The target is the DUF1805 domain-containing protein of Massilicoli timonensis: MKTMQLHGEYFIAVTIRLPHNEIRLITCTHGILCTAQFSVSFTQEHRSQCVMAIVEQGDSFEELLESQIISCTAAAAAKGITVGMSGEEALFGMFS

The starting antibody Fv, numbered sequentially along each chain, is: VH: EVQLQQSGTVLARPGASVKMSCEASGYTLTSSFMHWLKKRPGQGLEWIGTIVLSNGQTSYNQRFKGKAKLTAVTSTSTAYMELSSLTNEDSAVYYCTRPDSTRKSAFSLAYWGQGTTLTVSS VL: DIQMTQTTSSLSASLGDRVTISCRASQDIRNRLTWYQQKPDGTVKLLIYYTDNLESGVPSRFSGSGSGTDYSLTISNLEQEDVANYFCQQSRGGIYTFGGGTKLEIK

Predicted starting complex, target first:
């Protein structure tokens, strides 16, 4: 886990190393930007309580931030986060 | 090379509905996004909406909510747009477009269909 | 909505000239600006993405610049094949709006 600073705000960048894969996500107290692969580890009940924005792939933290989100949770949508935003735009939408 | 093949010209009457298609072929893209655009003579392009082909999620321009409905069949790599309650204002050329990556170019329209002409007349 | 304005609707220049086409946004679009070339036959080609990144296969005589609300496409050493309509697009927030285009003709 590493602290990441973007435009004056602090985030936690997480890499989970698996035998043949790596999973990356960026999180803060307001929500999570993650991949489709990681999102399936949450139950539907947990996702309904969580502000999540989901991209297809995250082979780097730059890819997470620059990619378009393919889905988001209802809690994220309530904050104005929509499909087609960049990951960075979605992350900052979590603060609203 | 990626190709987007759109369905043919449509003639329709006011009040009707039309459904047009966009089929992707060629090399596999890394992006699941398909965008739909409207072009009227003498006017600029308008973005209608976006569909994610892998999960069917959509985002619409507010001006087209209730007018356009986007769907997709992932197994055939085909997106559909249905326009309802047609008026003369819906007469236009409609394009489907796709990006070729998920990075900075993901927000750019790299591949364009040939367009589908819709004419609404009484 | 963020409106994109191209105030010049047509432009005439000579072979070998350098021209600049402008595009202005109604609010800051944070460099999320793309340029397209539409040939007379209607085909559309992506030229420049994210303000100044040249798309693969596009001649280096095309370049982009700008920030905030003001963006430009520059074409150096004009060639006959550059006869086309050039339009911009912004994508901030995953919402797309387009400039009205600038037709380039060579006399």
């Amino acid at each position: 886990m590493k602290t990441m600073q973007l435009h004056g705000e602090y985030f936690i960048a997480v890499t989970i190393r698996l035998p043949h894969n790596e999973i990356r996500l960026i999180t803060c107290t307001h929500g999570i930007l993650c991949t489709a692969q990681f999102s399936v580890s949450f139950t539907q009940e947990h996702r309904s309580q969580c502000v999540m924005a989901i991209v297809e792939q995250g082979d780097s933290f730059e890819e997470l931030l620059e990619s378009q989100i393919i889905s988001c949770t209802a809690a994220a949508a309530a904050k104005g986060i929509t499909v087609g935003m960049s990951g960075e735009e979605a992350l900052f939408g979590m603060f609203s | 090379e990626v190709q987007l093949q759109q369905s043919g010209t449509v003639l329709a009457r006011p009040g009707a509905s039309v459904k047009m298609s966009c089929e992707a072929s060629g090399y596999t893209l890394t992006s699941s996004f398909m965008h739909w655009l409207k072009k009227r003579p003498g006017q600029g392009l308008e973005w209608i909406g976006t569909i994610v082909l892998s999960n069917g999620q959509t985002s619409y321009n507010q001006r087209f909510k209730g007018k356009a409905k986007l769907t997709a069949v992932t197994s055939t790599s085909t997106a559909y747009m249905e326009l309802s309650s047609l008026t003369n204002e819906d007469s236009a050329v409609y394009y489907c477009t796709r990006p070729d990556s998920t990075r900075k170019s993901a927000f750019s329209l790299a591949y364009w269909g040939q367009g589908t002409t819709l004419t609404v007349s009484s | 909505d963020i409106q994109m304005t191209q105030t010049t609707s047509s432009l005439s220049a000579s072979l070998g000239d350098r021209v600049t086409i402008s595009c202005r946004a109604s609010q800051d679009i944070r460099n999320r600006l793309t340029w397209y070339q539409q040939k007379p036959d209607g085909t559309v080609k992506l030229l420049i993405y994210y303000t100044d990144n040249l798309e693969s296969g596009v001649p280096s005589r095309f370049s982009g610049s700008g920030s905030g609300t003001d963006y430009s496409l520059t074409i150096s050493n004009l060639e006959q094949e550059d006869v086309a309509n050039y339009f911009c697009q912004q994508s901030r927030g995953g919402i797309y709006t387009f400039g009205g285009g600038t037709k380039l003709e060579i006399k």

All structures and binding outcomes here are computed predictions, and none comes from an assay.

The first mutant carries VH N55E in CDR-H2, and predicted binding is sharply reduced. In the starting design, VH Asn55 hydrogen bonds to the backbone of target Ile70, whereas with glutamate the Fv has no reliable placement. Glutamate is longer, negatively charged and unable to donate a hydrogen bond, any of which could make it a poor partner for that backbone.

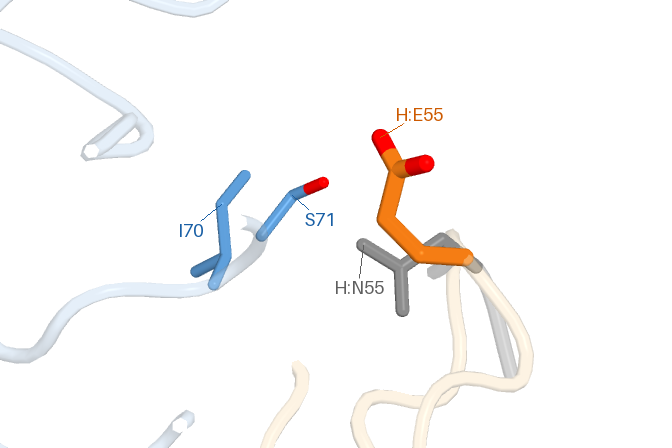
VH N55E beside target Ile70 and Ser71, with the old side chain in gray, the new one in orange and target residues in blue. Dashes in these pictures mark polar contacts in a single prediction; the description keeps to bonds found in a majority of the models.

Pairing VH S54L with VH N55K also makes the modelled interface deteriorate badly. VH Ser54 has no lasting contact to lose, so suspicion falls on removing the bond from VH Asn55 to target Ile70. With two mutations and no trustworthy model of the complex, that remains an inference.

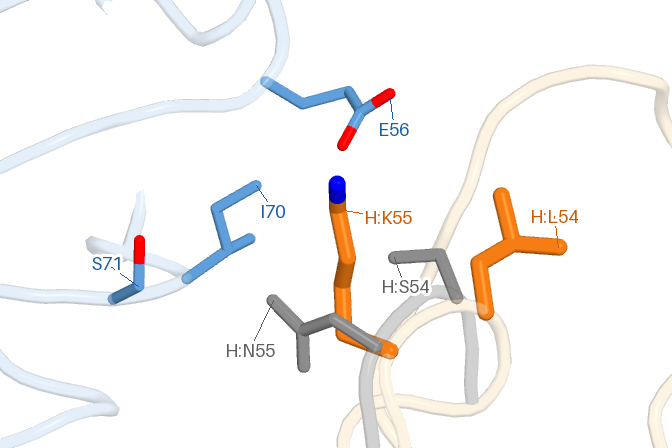
VH S54L and N55K, overlaid on the earlier pose, near target Glu56, Ile70 and Ser71.

With VH Q57W in CDR-H2 and VH T102Y in CDR-H3, predicted binding is greatly reduced. VH Gln57 normally rests against target Ser71 and Val83, while VH Thr102 makes no consistent contact. Tryptophan may be too bulky for the glutamine's place, but the mutant's position is uncertain and the tyrosine could also be responsible.

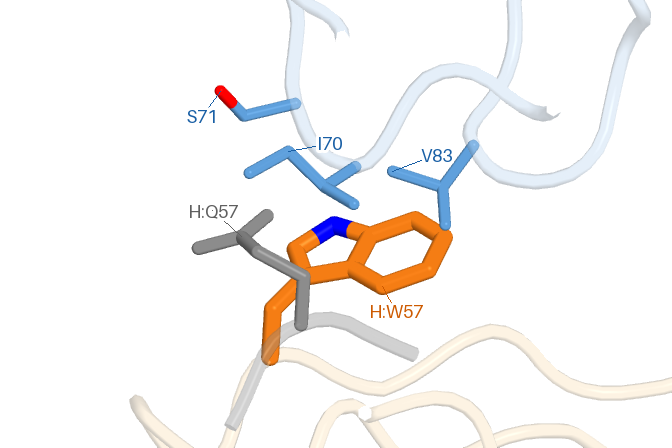
VH Q57W, overlaid on the earlier pose, with target Ile70, Ser71 and Val83.

The next mutant combines VH K104L in CDR-H3 with VL Y96F in CDR-L3, and the modelled interface deteriorates severely. VH Lys104 lies against target Glu66, and VL Tyr96 hydrogen bonds to target Gln68. The mutations remove both a positive charge beside an acid and a hydrogen-bonding hydroxyl, and either loss might explain why no dependable complex emerges.

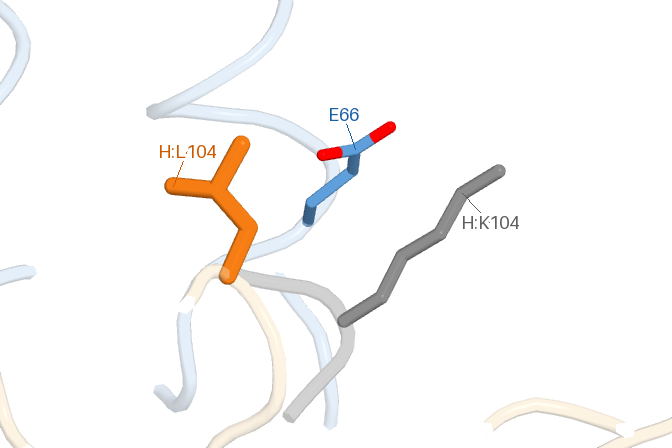
VH K104L, superimposed on the earlier pose, next to target Glu66.

On its own, VH S54D strongly reduces predicted binding. The serine has no persistent partner and the mutant cannot be placed with confidence, so no lost contact explains the result. Repulsion between the new aspartate and nearby target Glu56 is a plausible cause.

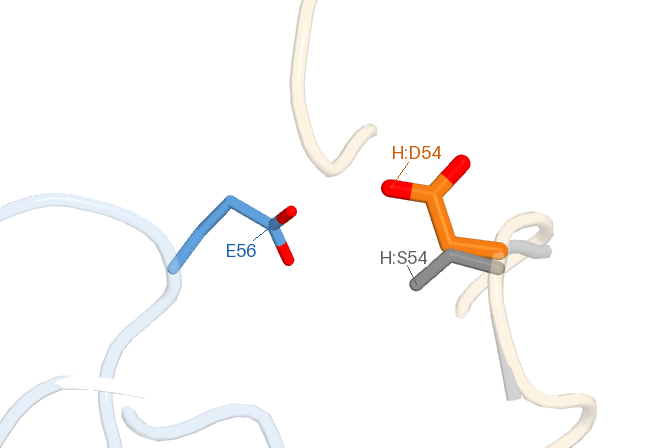
VH S54D, superimposed on the earlier pose, near target Glu56.

VH K104R together with VL R32K in CDR-L1 improves predicted binding, and this mutant becomes the current lead. VH Arg104 still lies against target Glu66 and now forms a salt bridge with it, perhaps helped by the reach of the guanidinium group. VL Lys32 preserves the salt bridge to target Glu89. Elsewhere, VH Val52 gains contact with target Val83, and VL Arg30 loses its bridge to target Glu88. The new ion pair is an attractive explanation, though neither mutation is tested alone.

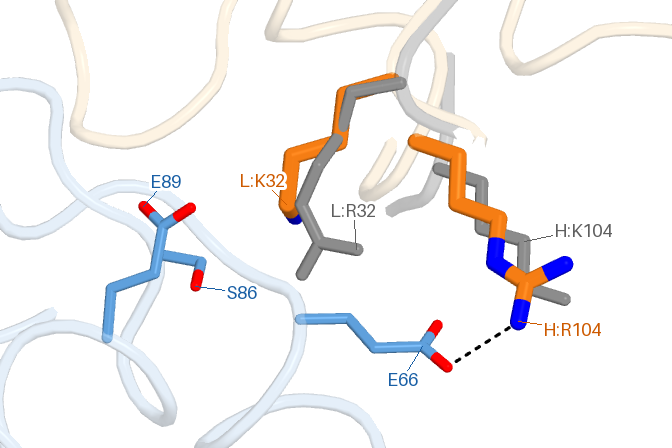
VH K104R and VL R32K with target Glu66, Ser86 and Glu89.

Adding VH S59I to the current lead makes the modelled interface deteriorate sharply. This CDR-H2 serine only grazes target Thr82 and Val83. A larger, branched side chain may not fit at that margin, although the mutant gives no settled structure in which to check.

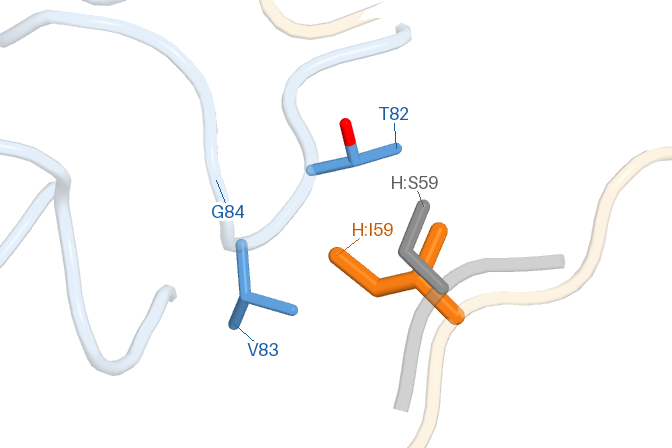
VH S59I, laid over the earlier pose, beside target Thr82, Val83 and Gly84.

Two CDR-H3 mutations, VH R104T and A106I, leave predicted binding much reduced. Threonine cannot reproduce the salt bridge from VH Arg104 to target Glu66. VH Ala106 sits against target Gln68 and hydrogen bonds to it through its own backbone, a close approach that isoleucine could obstruct. The resulting complex is too uncertain to separate these effects.

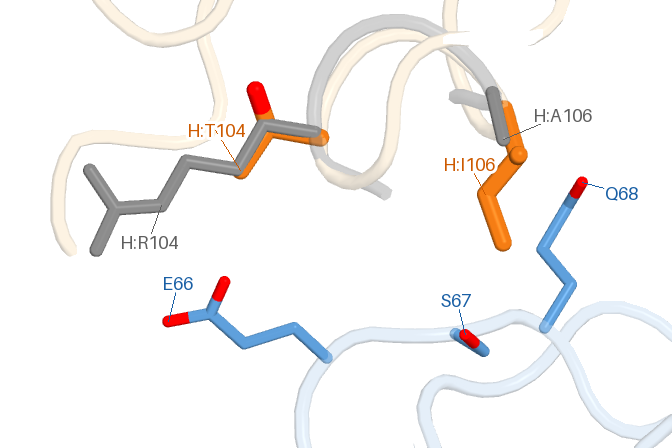
VH R104T and A106I, laid over the earlier pose, with target Glu66, Ser67 and Gln68.

When VH Q57M is combined with VL Y96L, the modelled interface deteriorates greatly. VH Met57 retains the packing against target Ser71 and Val83, but VL Leu96 loses the tyrosine's hydrogen bond to target Gln68 and replaces it with nothing. CDR-H3 changes too: VH Arg103 loses its contact with target Glu63 and its salt bridge to Glu66, and VH Phe107 trades target Met85 for Gly84. The missing tyrosine is a likely contributor.

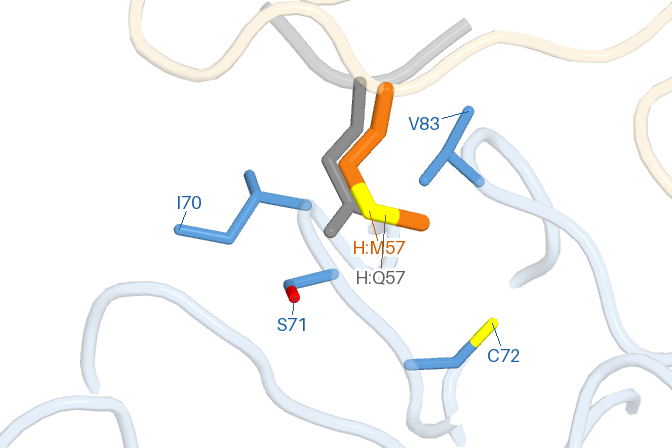
VH Q57M with target Ile70, Ser71, Cys72 and Val83.

A mutant bearing VH H35F in CDR-H1 and VH F107L in CDR-H3 shows heavily reduced predicted binding. VH His35 just brushes target Gln68, whereas VH Phe107 spreads across target Gln68, Met85 and Ser86. No convincing arrangement survives the change. Leucine may cover that surface less well than a flat ring, or the new phenylalanine may crowd its neighbors.

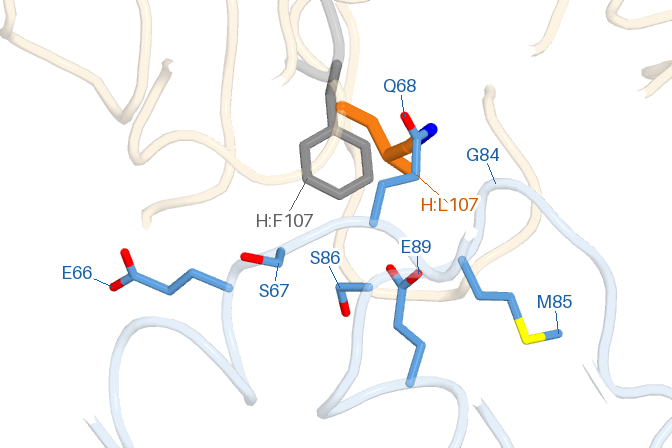
VH F107L among target residues including Gln68, Met85 and Ser86.

Back in CDR-H2, VH N55L with VH T58Q causes a large deterioration of the modelled interface. VH Thr58 makes only glancing contact with target Val83, but leucine at VH 55 has no polar group to offer the backbone of target Ile70. As with glutamate and lysine there, the Fv has no well-defined position, which suggests that the short amide of asparagine matters.

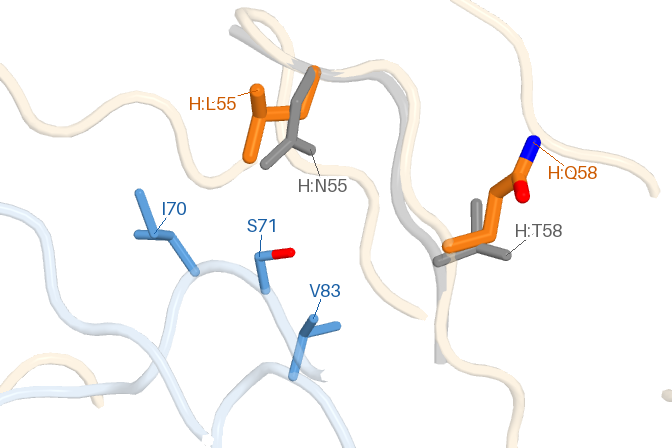
VH N55L and T58Q, overlaid on the earlier pose, near target Ile70, Ser71 and Val83.

For VH T58D plus VL Y96F, predicted binding is again far below that of the current lead. VH Asp58 skims target Val83 just as threonine does, while VL Phe96 no longer engages target Gln68, and VH Phe33 loses contact with target Gly84. Every mutant lacking the VL Tyr96 hydroxyl fares badly, which points to its hydrogen bond, though each also carries a second mutation.

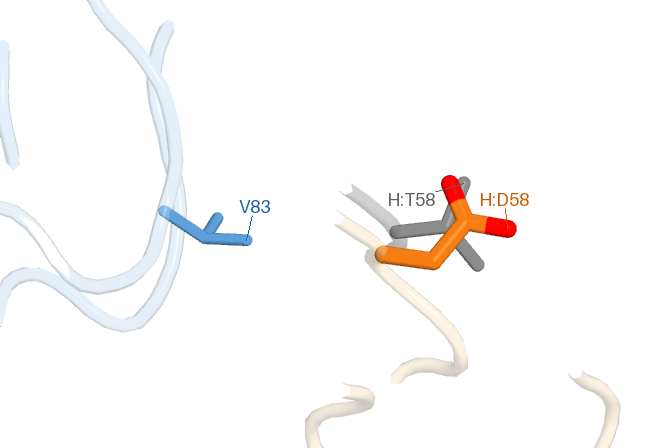
VH T58D beside target Val83.

Introducing VH S59Y and, in CDR-L3, VL G93N drastically reduces predicted binding. The backbone of VL Gly93 hydrogen bonds to target Glu89, possibly in a conformation that suits glycine best. Tyrosine, like isoleucine before it, adds bulk at VH 59 near target Thr82 and Val83. Either could account for the lack of a reliable complex.

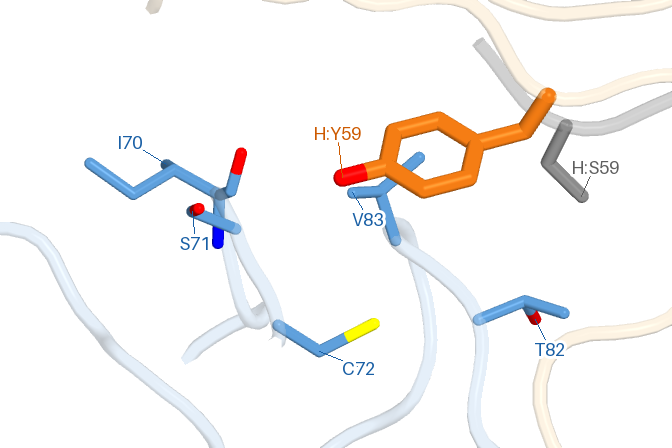
VH S59Y, superimposed on the earlier pose, with target Ile70, Ser71, Cys72, Thr82 and Val83.

With VH V52L in CDR-H2 and VH R104H, the modelled interface deteriorates severely. VH Val52 nestles against target Ile70 and Val83, a hydrophobic fit that the longer leucine could upset. Histidine is shorter than arginine and mostly neutral, so it is unlikely to maintain the bridge to target Glu66. Both ideas are tentative because the mutant's placement is unresolved.

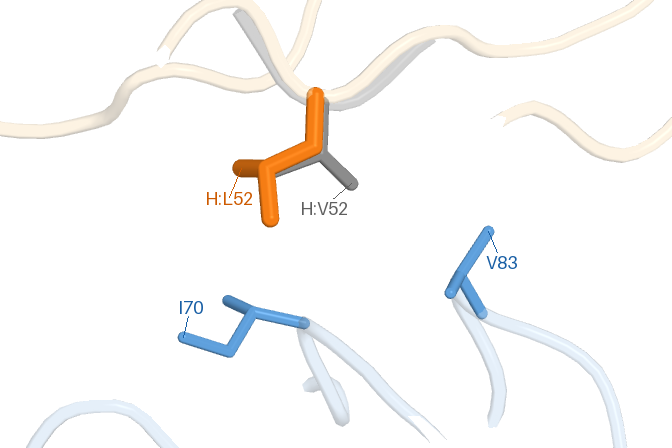
VH V52L, laid over the earlier pose, next to target Ile70 and Val83.

Combining VH S54K with VL R92Q in CDR-L3 improves the modelled interface, and both mutations join the current lead. VH Lys54 makes a salt bridge to target Glu56 where serine has no regular partner. VL Gln92, like the arginine, only brushes target Glu89, and VH Phe33 gives up contact with target Gly84. Set beside the poor result for aspartate at VH 54, this suggests that charge complementarity helps, although the VL mutation may contribute.

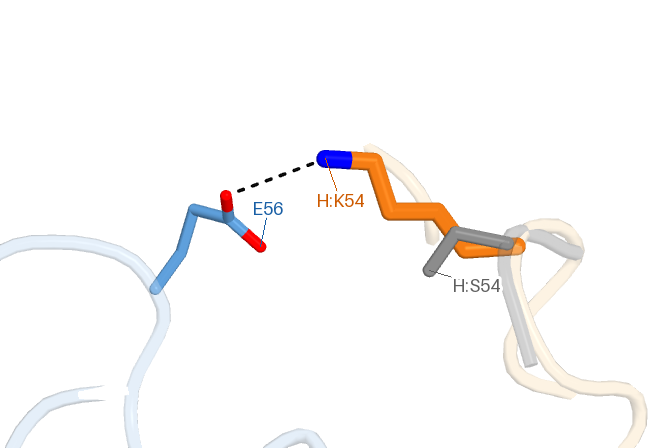
VH S54K with target Glu56.

The single CDR-H1 mutation VH F33L improves predicted binding further and is carried forward. Leucine packs against target Gln68 and Ile70 as phenylalanine does, so an aromatic ring seems unnecessary here. VH Gln57 gains a hydrogen bond to the backbone of target Cys72, while VH Arg103 loses contact with target Glu63. The smaller side chain may let neighboring CDR-H2 settle better against the target strand.

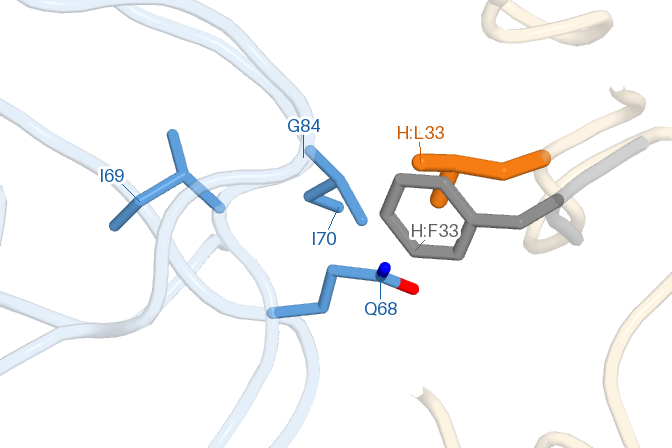
VH F33L with target Gln68, Ile69, Ile70 and Gly84.

One position away, VH S32Y leaves predicted binding essentially unchanged, so the current lead stands. The tyrosine leans on target Glu56, where serine makes no steady contact, and VH Arg103 regains target Glu63. However, VH Arg104 loses its salt bridge to target Glu66, and the gains and the loss may roughly cancel.

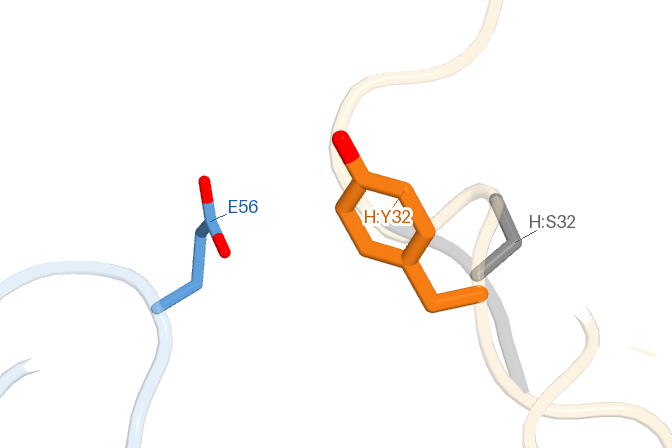
VH S32Y beside target Glu56.

With VH Q57L and the reversion VL K32R, predicted binding is about the same, and neither mutation is kept. VH Leu57 still covers target Ser71 and Val83 but gives up the hydrogen bonds to Ser71 and the Cys72 backbone. New hydrogen bonds from VH Ser32 to target Glu56 may compensate. By this stage VL Lys32 only grazes target Ser86, and arginine does likewise.

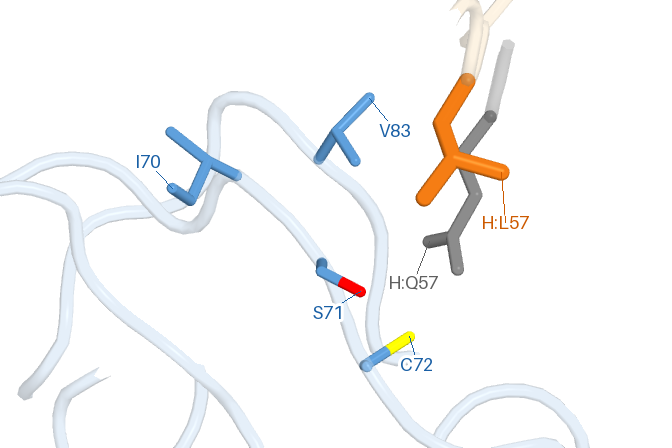
VH Q57L with target Ile70, Ser71, Cys72 and Val83.

The best design therefore carries VH F33L, S54K and K104R with VL R32K and R92Q. Its interface is modelled with confidence, and its predicted binding is greatly improved over the start.

Its sequence is: VH: EVQLQQSGTVLARPGASVKMSCEASGYTLTSSLMHWLKKRPGQGLEWIGTIVLKNGQTSYNQRFKGKAKLTAVTSTSTAYMELSSLTNEDSAVYYCTRPDSTRRSAFSLAYWGQGTTLTVSS VL: DIQMTQTTSSLSASLGDRVTISCRASQDIRNKLTWYQQKPDGTVKLLIYYTDNLESGVPSRFSGSGSGTDYSLTISNLEQEDVANYFCQQSQGGIYTFGGGTKLEIK

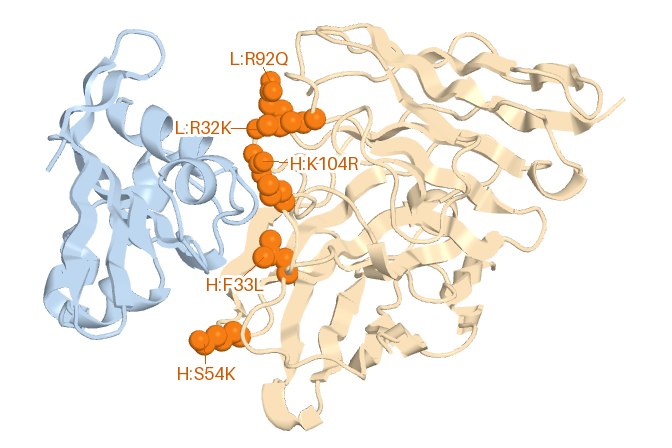
The whole final complex, with the target in pale blue, the Fv in pale orange and the side chains that differ from the start as orange spheres.

Against this target, the predictions favor compact hydrophobic side chains around target Ile70 and Val83, supplied by VH Leu33 and Val52, with VH Asn55 bonding to the Ile70 backbone. VH 57 covers target Ser71 and Val83, where glutamine adds hydrogen bonds and leucine appears tolerable. Target Gln68 is the other focus, enclosed by VH Leu33, Ala106 and Phe107 and hydrogen bonded by VL Tyr96.

Around this core, the models favor positive charges facing the target's acids: VH Arg104 for Glu66, VL Arg30 for Glu88, a bridge that is present again in the final design, and probably VH Lys54 for Glu56, although that pair is not among the final model's main contacts. The backbone of VL Gly93 serves target Glu89. The predictions argue against an acid at VH 54, replacing VH Asn55 and adding bulk at VH 59. On the weaker evidence of paired mutations, they also disfavor removing the VL Tyr96 hydroxyl, the VH Phe107 ring or the positive charge at VH 104, and enlarging VH Val52, VH Ala106 or VL Gly93.